# Side-chain swaps in a minibinder against 7,8-dihydroneopterin aldolase

The starting design is a 68-residue minibinder that rests two helices against 7,8-dihydroneopterin aldolase from Alphaproteobacteria. All structures and binding effects described here are computed, not measured.

Target sequence: MSPFAPQAAPGLAQPAHVPSARSGRRKVFVRDLEVVASVGVYEHEKRYEQRIVLSLELDVEDAYDGRSDRLEHVLDYGAVVEAVTRLVQKEHVNLIETLAERIAGQCLSDQRVKRVRVRIEKPDVLPAVRSVGIEIERGI

Starting binder: SELERRRARWKLEGGARHLASMIDEGKASKETIEEHIRVLEEEKEEGLYPREKAEKIIKVLREKKAKV

Structure prediction before any mutation:
Amino acid sequence: MSPFAPQAAPGLAQPAHVPSARSGRRKVFVRDLEVVASVGVYEHEKRYEQRIVLSLELDVEDAYDGRSDRLEHVLDYGAVVEAVTRLVQKEHVNLIETLAERIAGQCLSDQRVKRVRVRIEKPDVLPAVRSVGIEIERGI
Amino acid sequence: SELERRRARWKLEGGARHLASMIDEGKASKETIEEHIRVLEEEKEEGLYPREKAEKIIKVLREKKAKV
């Protein structure tokens, strides 16, 4: 089951035949999502939350051919933002590397998502540094 | 903008805590510490921070630097 399911009625049938004329992938992205989260190994990071900045790129393969114009036929990027935000704010995480892996796993649990790139930045760590962070890429 | 000032307040508090931790742990040279403090002073003078709070924070950081 997709963690990003739209509120469409259960049991809607998919066509048995998927046209091949729309081969390839669609990129769904989230750029610079700001979330206040509890992350880090330092005592001050365990005591106080901080801003983090999340960027995602999802490579999606689905049967959408551009005709229905219905949200339930594509990956809902609003649902992605909501689910990722909830994951990030669920509990303290020591390493942003761990958090990135969890986000990637969540995204890849949707069968339509074949590859994901996750970037996590800490913009508020050092005065003279715009940000520090990591980026991972997972999937096929 | 109001969003820019909100972001700056997060950075002031976060950056100050982290810099103080680096100083206390002996992980920063005087030159590195001064570079970070100078950025905080510049942003304070640009009006990005509540002035009184920024002045108190910077004073504490300069006192810590003096002991390095």
């Amino acid at each position: 089951m997709s963690p990003f399911a739209p509120q469409a009625a259960p049991g809607l049938a998919q066509p048995a035949h998927v046209p091949s004329a729309r081969s390839g992938r669609r990129k769904v992205f989230v750029r610079d999502l700001e979330v206040v989260a509890s992350v880090g190994v330092y005592e001050h990071e365990k005591r106080y939350e901080q801003r983090i900045v999340l960027s995602l790129e999802l490579d999606v393969e689905d049967a959408y051919d551009g005709r229905s114009d219905r949200l339930e036929h594509v990956l809902d990027y609003g649902a992605v933002v909501e689910a990722v935000t909830r994951l990030v704010q669920k509990e303290h995480v020591n390493l942003i590397e761990t958090l990135a892996e969890r986000i990637a796993g969540q995204c890849l649990s949707d069968q339509r998502v074949k590859r994901v790139r996750v970037r996590i930045e800490k913009p508020d760590v050092l005065p003279a540094v715009r940000s520090v962070g990591i980026e991972i890429e997972r999937g096929i | 903008s109001e969003l820019e000032r909100r972001r700056a307040r997060w950075k002031l508090e976060g950056g100050a805590r982290h810099l103080a931790s680096m100083i206390d742990e002996g992980k920063a040279s005087k030159e590195t510490i001064e570079e970070h403090i100078r950025v905080l002073e510049e942003e304070k003078e640009e009006g990005l921070y509540p002035r009184e709070k920024a002045e108190k924070i910077i004073k504490v950081l300069r006192e810590k630097k003096a002991k390095v």

Binder helix 1 crosses the target's strand residues E34, V36 and R51 and reaches two target loops, one bearing Y42, H44 and Y48, the other spanning P123 to R130. Helix 2 meets the second loop at L126, P127 and A128. Each variant alters only the binder and is compared with the template, the best design so far.

## 1. W10H/H18F/H36N

On helix 1, W10 lies against target V36 and R51, and H18 against Y42, H44, V125 and L126. On helix 2, H36 hydrogen-bonds to the target's A128 backbone. Predicted affinity rises, and the variant becomes the template. H10 and F18 keep the same partners, N36 preserves the bond, and binder L19 and M22 now reach target L126. No single swap can be credited.

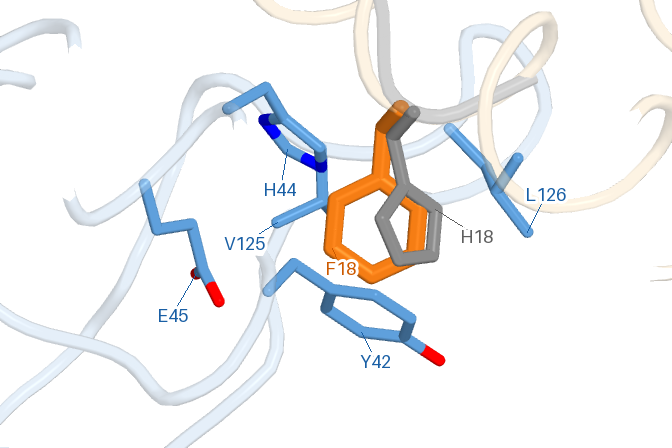
H18F beside target Y42, H44, V125 and L126, with the old side chain gray, the new one orange and target residues blue. Dashes in these pictures mark polar contacts in a single prediction; the description keeps to bonds found in a majority of the models.

## 2. H10F

Binder H10 rests on target V36 and R51. With phenylalanine, the modelled interface improves, so F10 is carried forward. It keeps both contacts and adds target Q50. A less polar ring probably suits valine and the aliphatic stems of glutamine and arginine.

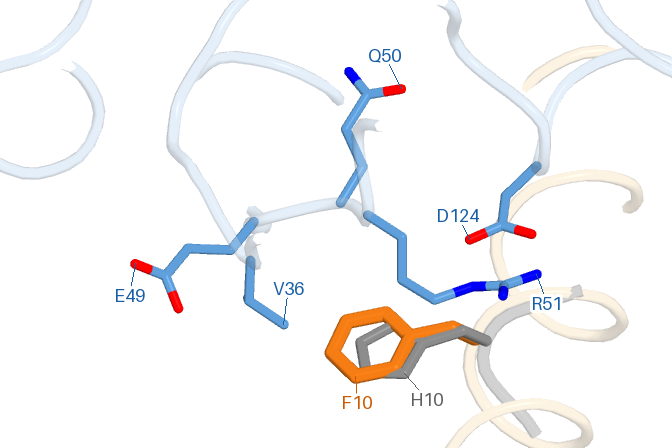
H10F near target V36, Q50 and R51.

## 3. R7K/F10L/K27E

R7, on helix 1, forms a salt bridge with target E34 and leans on R51. F10 covers target V36, Q50 and R51, while loop residue K27 grazes Y42. This variant is a poorer predicted binder. K7 keeps the bridge but no longer leans on R51, and L10 makes only glancing contacts, suggesting that strand coverage matters.

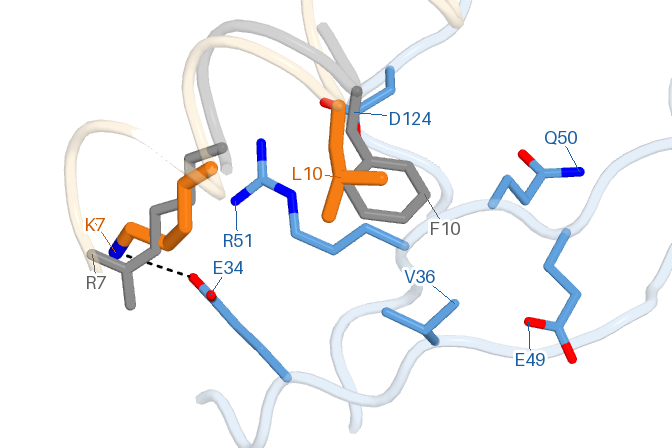
R7K/F10L near target E34, V36 and R51.

## 4. G14F/N36G/L40M

G14, on helix 1, scarcely meets target D124. N36 bonds to the target's A128 backbone, and its helix 2 neighbor L40 touches P127. Predicted affinity falls sharply, and no reliable binding arrangement emerges. Crowding at 14 or loss of the amide at 36 could be responsible.

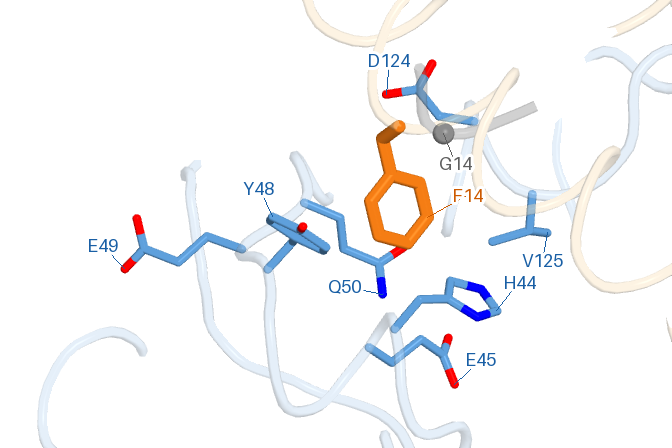
G14F amid target Y48, E49, Q50 and D124.

## 5. G14N/F18R/N36Y

G14 sits near target D124, F18 contacts Y42, H44, E45 and V125, and N36 holds the A128 backbone. The combination comes out far behind in the prediction. Its placement is uncertain, so contacts cannot explain the result, though a charge at 18 or a bulky ring at 36 may fit badly.

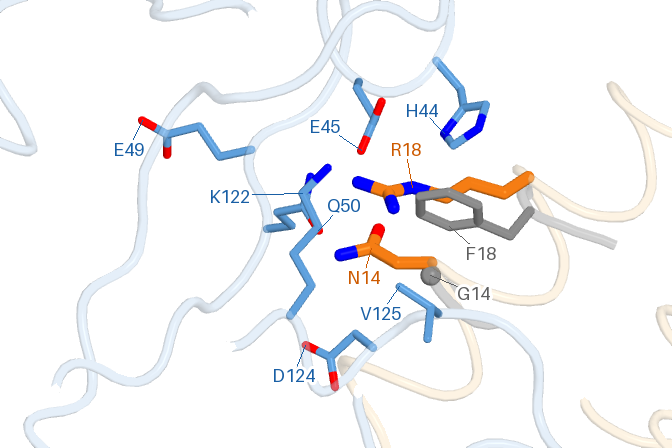
G14N/F18R, overlaid on the template's pose, near target H44, E45, E49 and D124.

## 6. G14N/G15S/F18H

Both helix 1 glycines only brush the target around D124, while F18 lies against Y42, H44, E45 and V125. The set is predicted to be advantageous and enters the template. N14 bonds to the target's E49 backbone and touches Q50. S15 meets target L126 and P127 and forms a backbone-to-backbone bond with D124, while H18 bonds to H44. Binder K11 also gains bonds to the P123 and L126 backbones. This polar network plausibly explains the gain, and G14N alone is unlikely to explain variant 5.

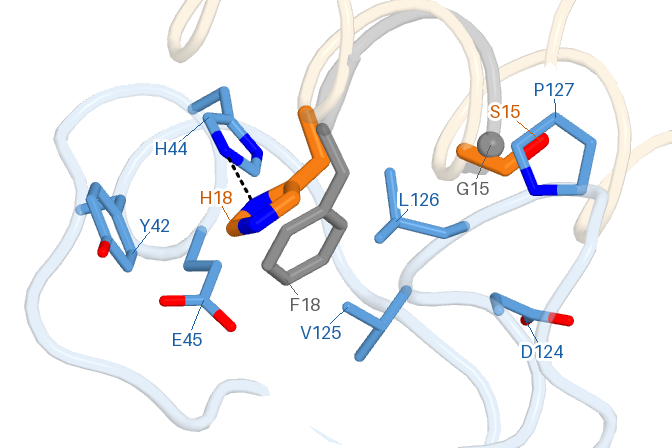
G15S/F18H with target H44, D124, L126 and P127.

## 7. S15V

Binder S15 nestles against target L126 and P127, its backbone bonded to D124. Valine is predicted to be damaging. It touches more of the loop, but the D124 bond disappears, as do those from binder K11 to P123 and L126. The extra bulk may shift the loop out of bonding position.

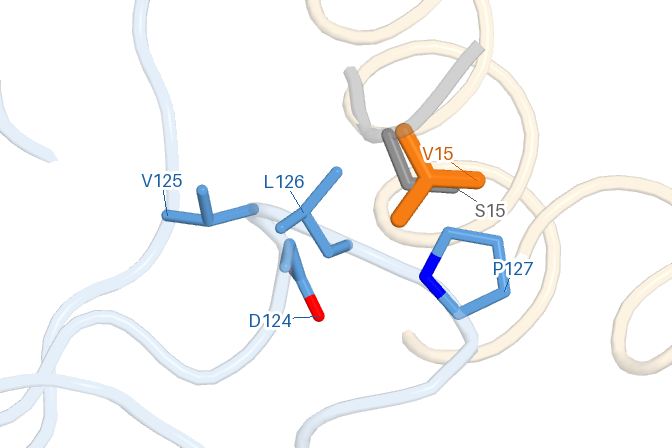
S15V against target D124 through P127.

## 8. E25A/N36D

E25, on helix 1, skims target Y42, and N36 bonds to the A128 backbone. The result is a much poorer predicted binder, with no dependable placement. Aspartate is the likelier cause, since it resembles asparagine in shape but cannot donate a hydrogen bond to a backbone carbonyl. E25A may also contribute.

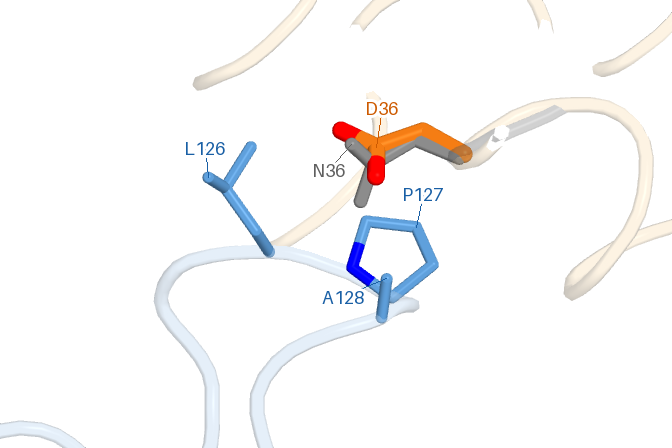
N36D, overlaid on the template's pose, beside target L126, P127 and A128.

## 9. H18N/S21F

H18 bonds to target H44 and touches Y42, V125 and L126. S21, a turn along helix 1, hardly reaches Y42 and H44. The pair comes out ahead in the prediction and joins the template. N18 bonds to both H44 and the V125 backbone, while F21 covers Y42 and H44. The two seem to divide the work, with an amide supplying hydrogen bonds and a ring supplying aromatic packing.

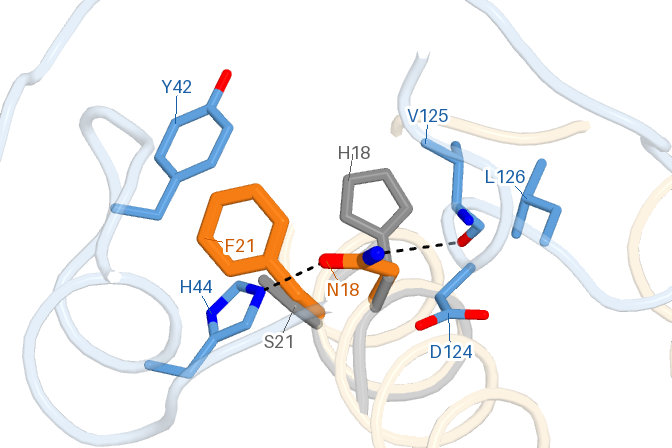
H18N/S21F with target Y42, H44 and V125.

## 10. R6N/S15T/N36P

R6, on helix 1, grazes target V36, while S15 and N36 bond to the backbones of D124 and A128, respectively. The modelled interface deteriorates greatly. N6 has no lasting contact, and T15 retains the D124 bond. P36 still touches target P127 but loses the A128 bond. Proline lacks a donor and can distort helices, making it the main suspect.

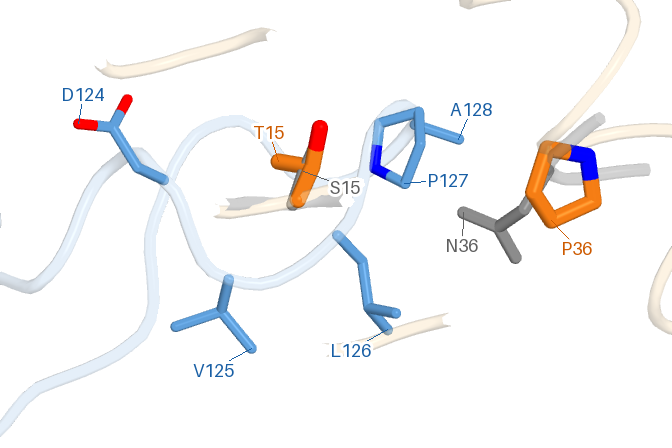
S15T/N36P along target D124 through A128.

## 11. F10D

Binder F10 sits on target V36 and R51. Predicted affinity falls with aspartate. D10 makes little contact and forms no salt bridge with R51, while binder N14 loses its hold on E49 and Q50. This site appears to reward a nonpolar surface over a complementary charge.

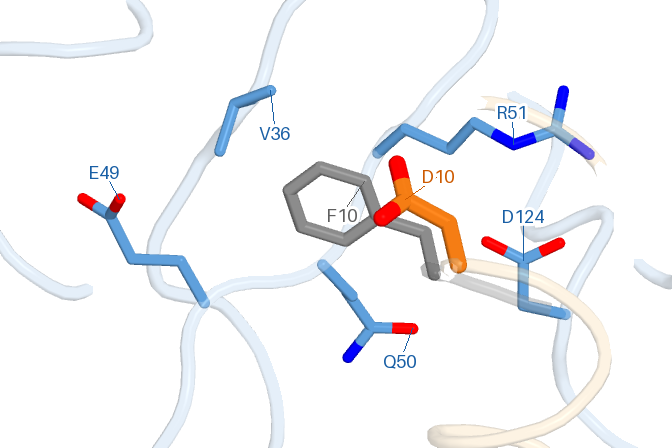
F10D near target V36, R51 and D124.

## 12. R7Y

Binder R7 pairs with target E34 and lies along R51 despite their like charges. The tyrosine variant comes out behind in the prediction. Y7 touches both residues but cannot form the salt bridge, and binder F10 and K11 lose their links to R51 and V129, respectively. Packing alone seems not to replace the charge pair.

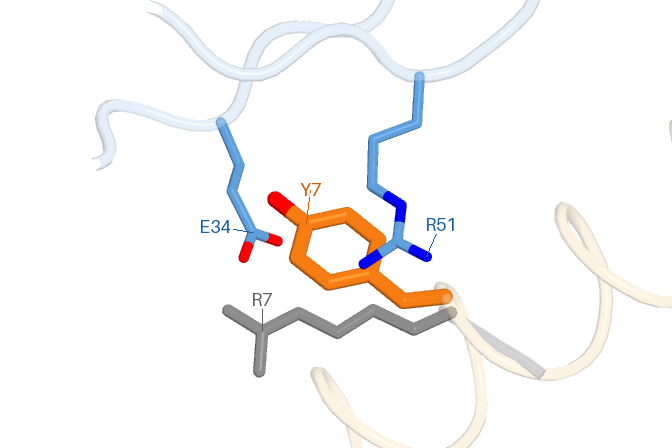
R7Y beside target E34 and R51.

## 13. R7E/K11V/R17M

On helix 1, R7 bridges to target E34, K11 bonds to the P123 and V129 backbones, and R17 touches Y48. These swaps are predicted to be severely damaging. E7 gains a salt bridge with target R51 but sits near negative E34, and M17 contacts H44 and Y48. Short, nonpolar V11 loses both backbone bonds, probably a substantial part of the cost.

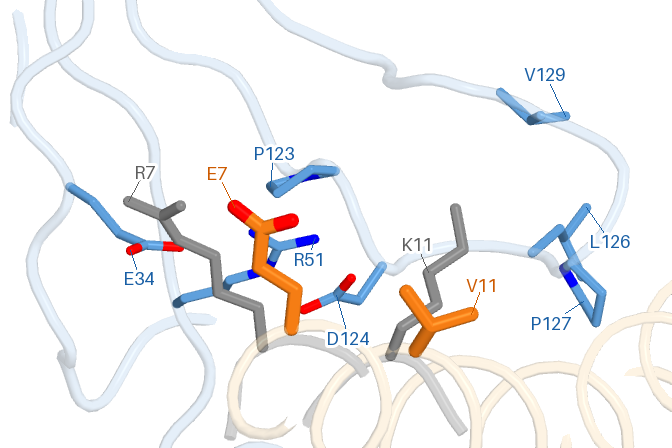
R7E/K11V with target E34, R51, P123 and V129.

## 14. R6L/K11N/F21L

R6 brushes target V36, K11 ties into the P123 and V129 backbones, and F21 covers Y42 and H44. Predicted affinity falls steeply. L6 picks up target R51, but N11 only rests on D124, L21 gives up H44, and binder N14 releases E49 and Q50. Asparagine may be too short to replace lysine, although its effect is not isolated.

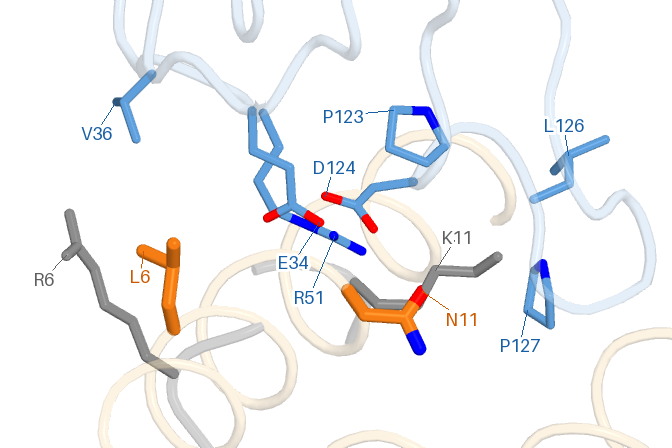
R6L/K11N near target V36, R51, P123 and D124.

## 15. N36V

Binder N36 touches target P127 and bonds to the A128 backbone. Valine alone gives a far poorer predicted binder. It keeps the P127 contact without the bond, and several helix 1 contacts shift. A compact donor here probably anchors helix 2, which fits the large losses in variants carrying glycine, tyrosine, aspartate or proline at this position.

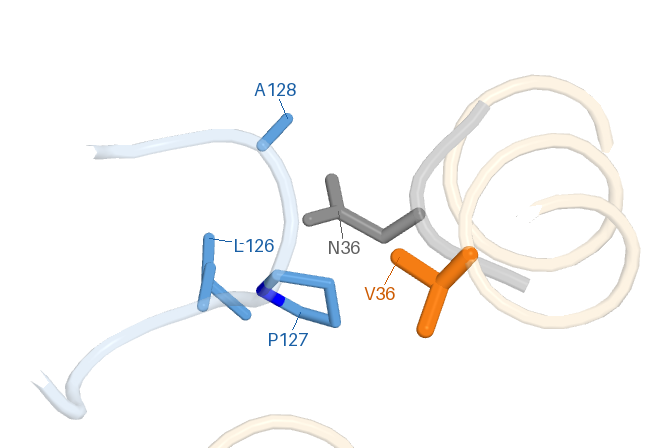
N36V beside target L126, P127 and A128.

## 16. S15A/R17T/L19A

S15 meets target D124, L126 and P127, R17 rests on Y48, and L19, also on helix 1, touches L126. The variant finishes far behind in the prediction and cannot be placed reliably. Trimming three side chains may remove too much packing, but there are no contacts to confirm this.

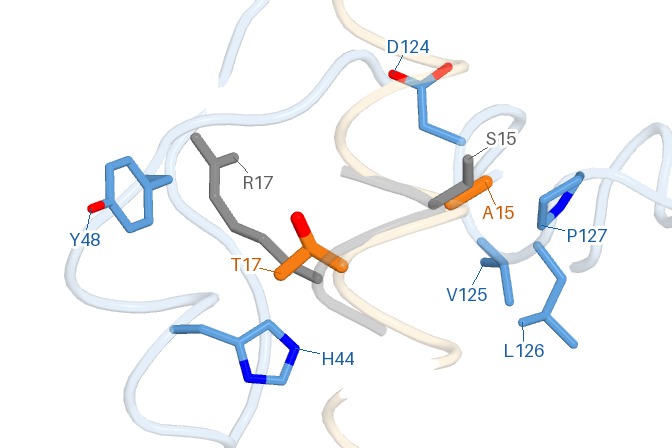
S15A/R17T, overlaid on the template's pose, near target Y48, D124, L126 and P127.

## What this target wants from a binder

The best design is variant 9, a far better predicted binder than the start. It carries W10F/G14N/G15S/H18N/S21F/H36N.

Final binder: SELERRRARFKLENSARNLAFMIDEGKASKETIEENIRVLEEEKEEGLYPREKAEKIIKVLREKKAKV

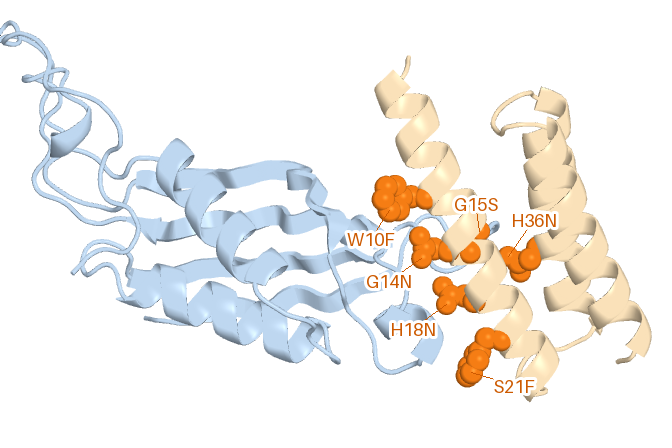
The final complex, with the target pale blue, the binder pale orange and side chains that differ from the start as orange spheres.

Against the target's strands, the predictions favor arginine at binder position 7 to pair with E34, and a nonpolar aromatic ring at 10 to cover V36 and R51. Along its loops, they favor hydrogen bonds to the backbone, from a compact donor such as asparagine at 36 to A128 and from a long lysine at 11 to P123 and V129. Position 15 does better with small serine than with valine.

The best design also places asparagines at 14 and 18 to bond with target E49, H44 and V125, and phenylalanine at 21 against Y42 and H44. Binder L19, M22, V39 and L40 supply nonpolar packing around target L126 and P127. Single swaps support the preferences at 7, 10, 15 and 36, while the rest are inferred from combined swaps or modelled contacts.

The predictions disfavor losing the positive charge at 7, making 10 acidic, shortening 11 or crowding 15. Among single swaps, removing the donor at 36 carries the largest predicted cost.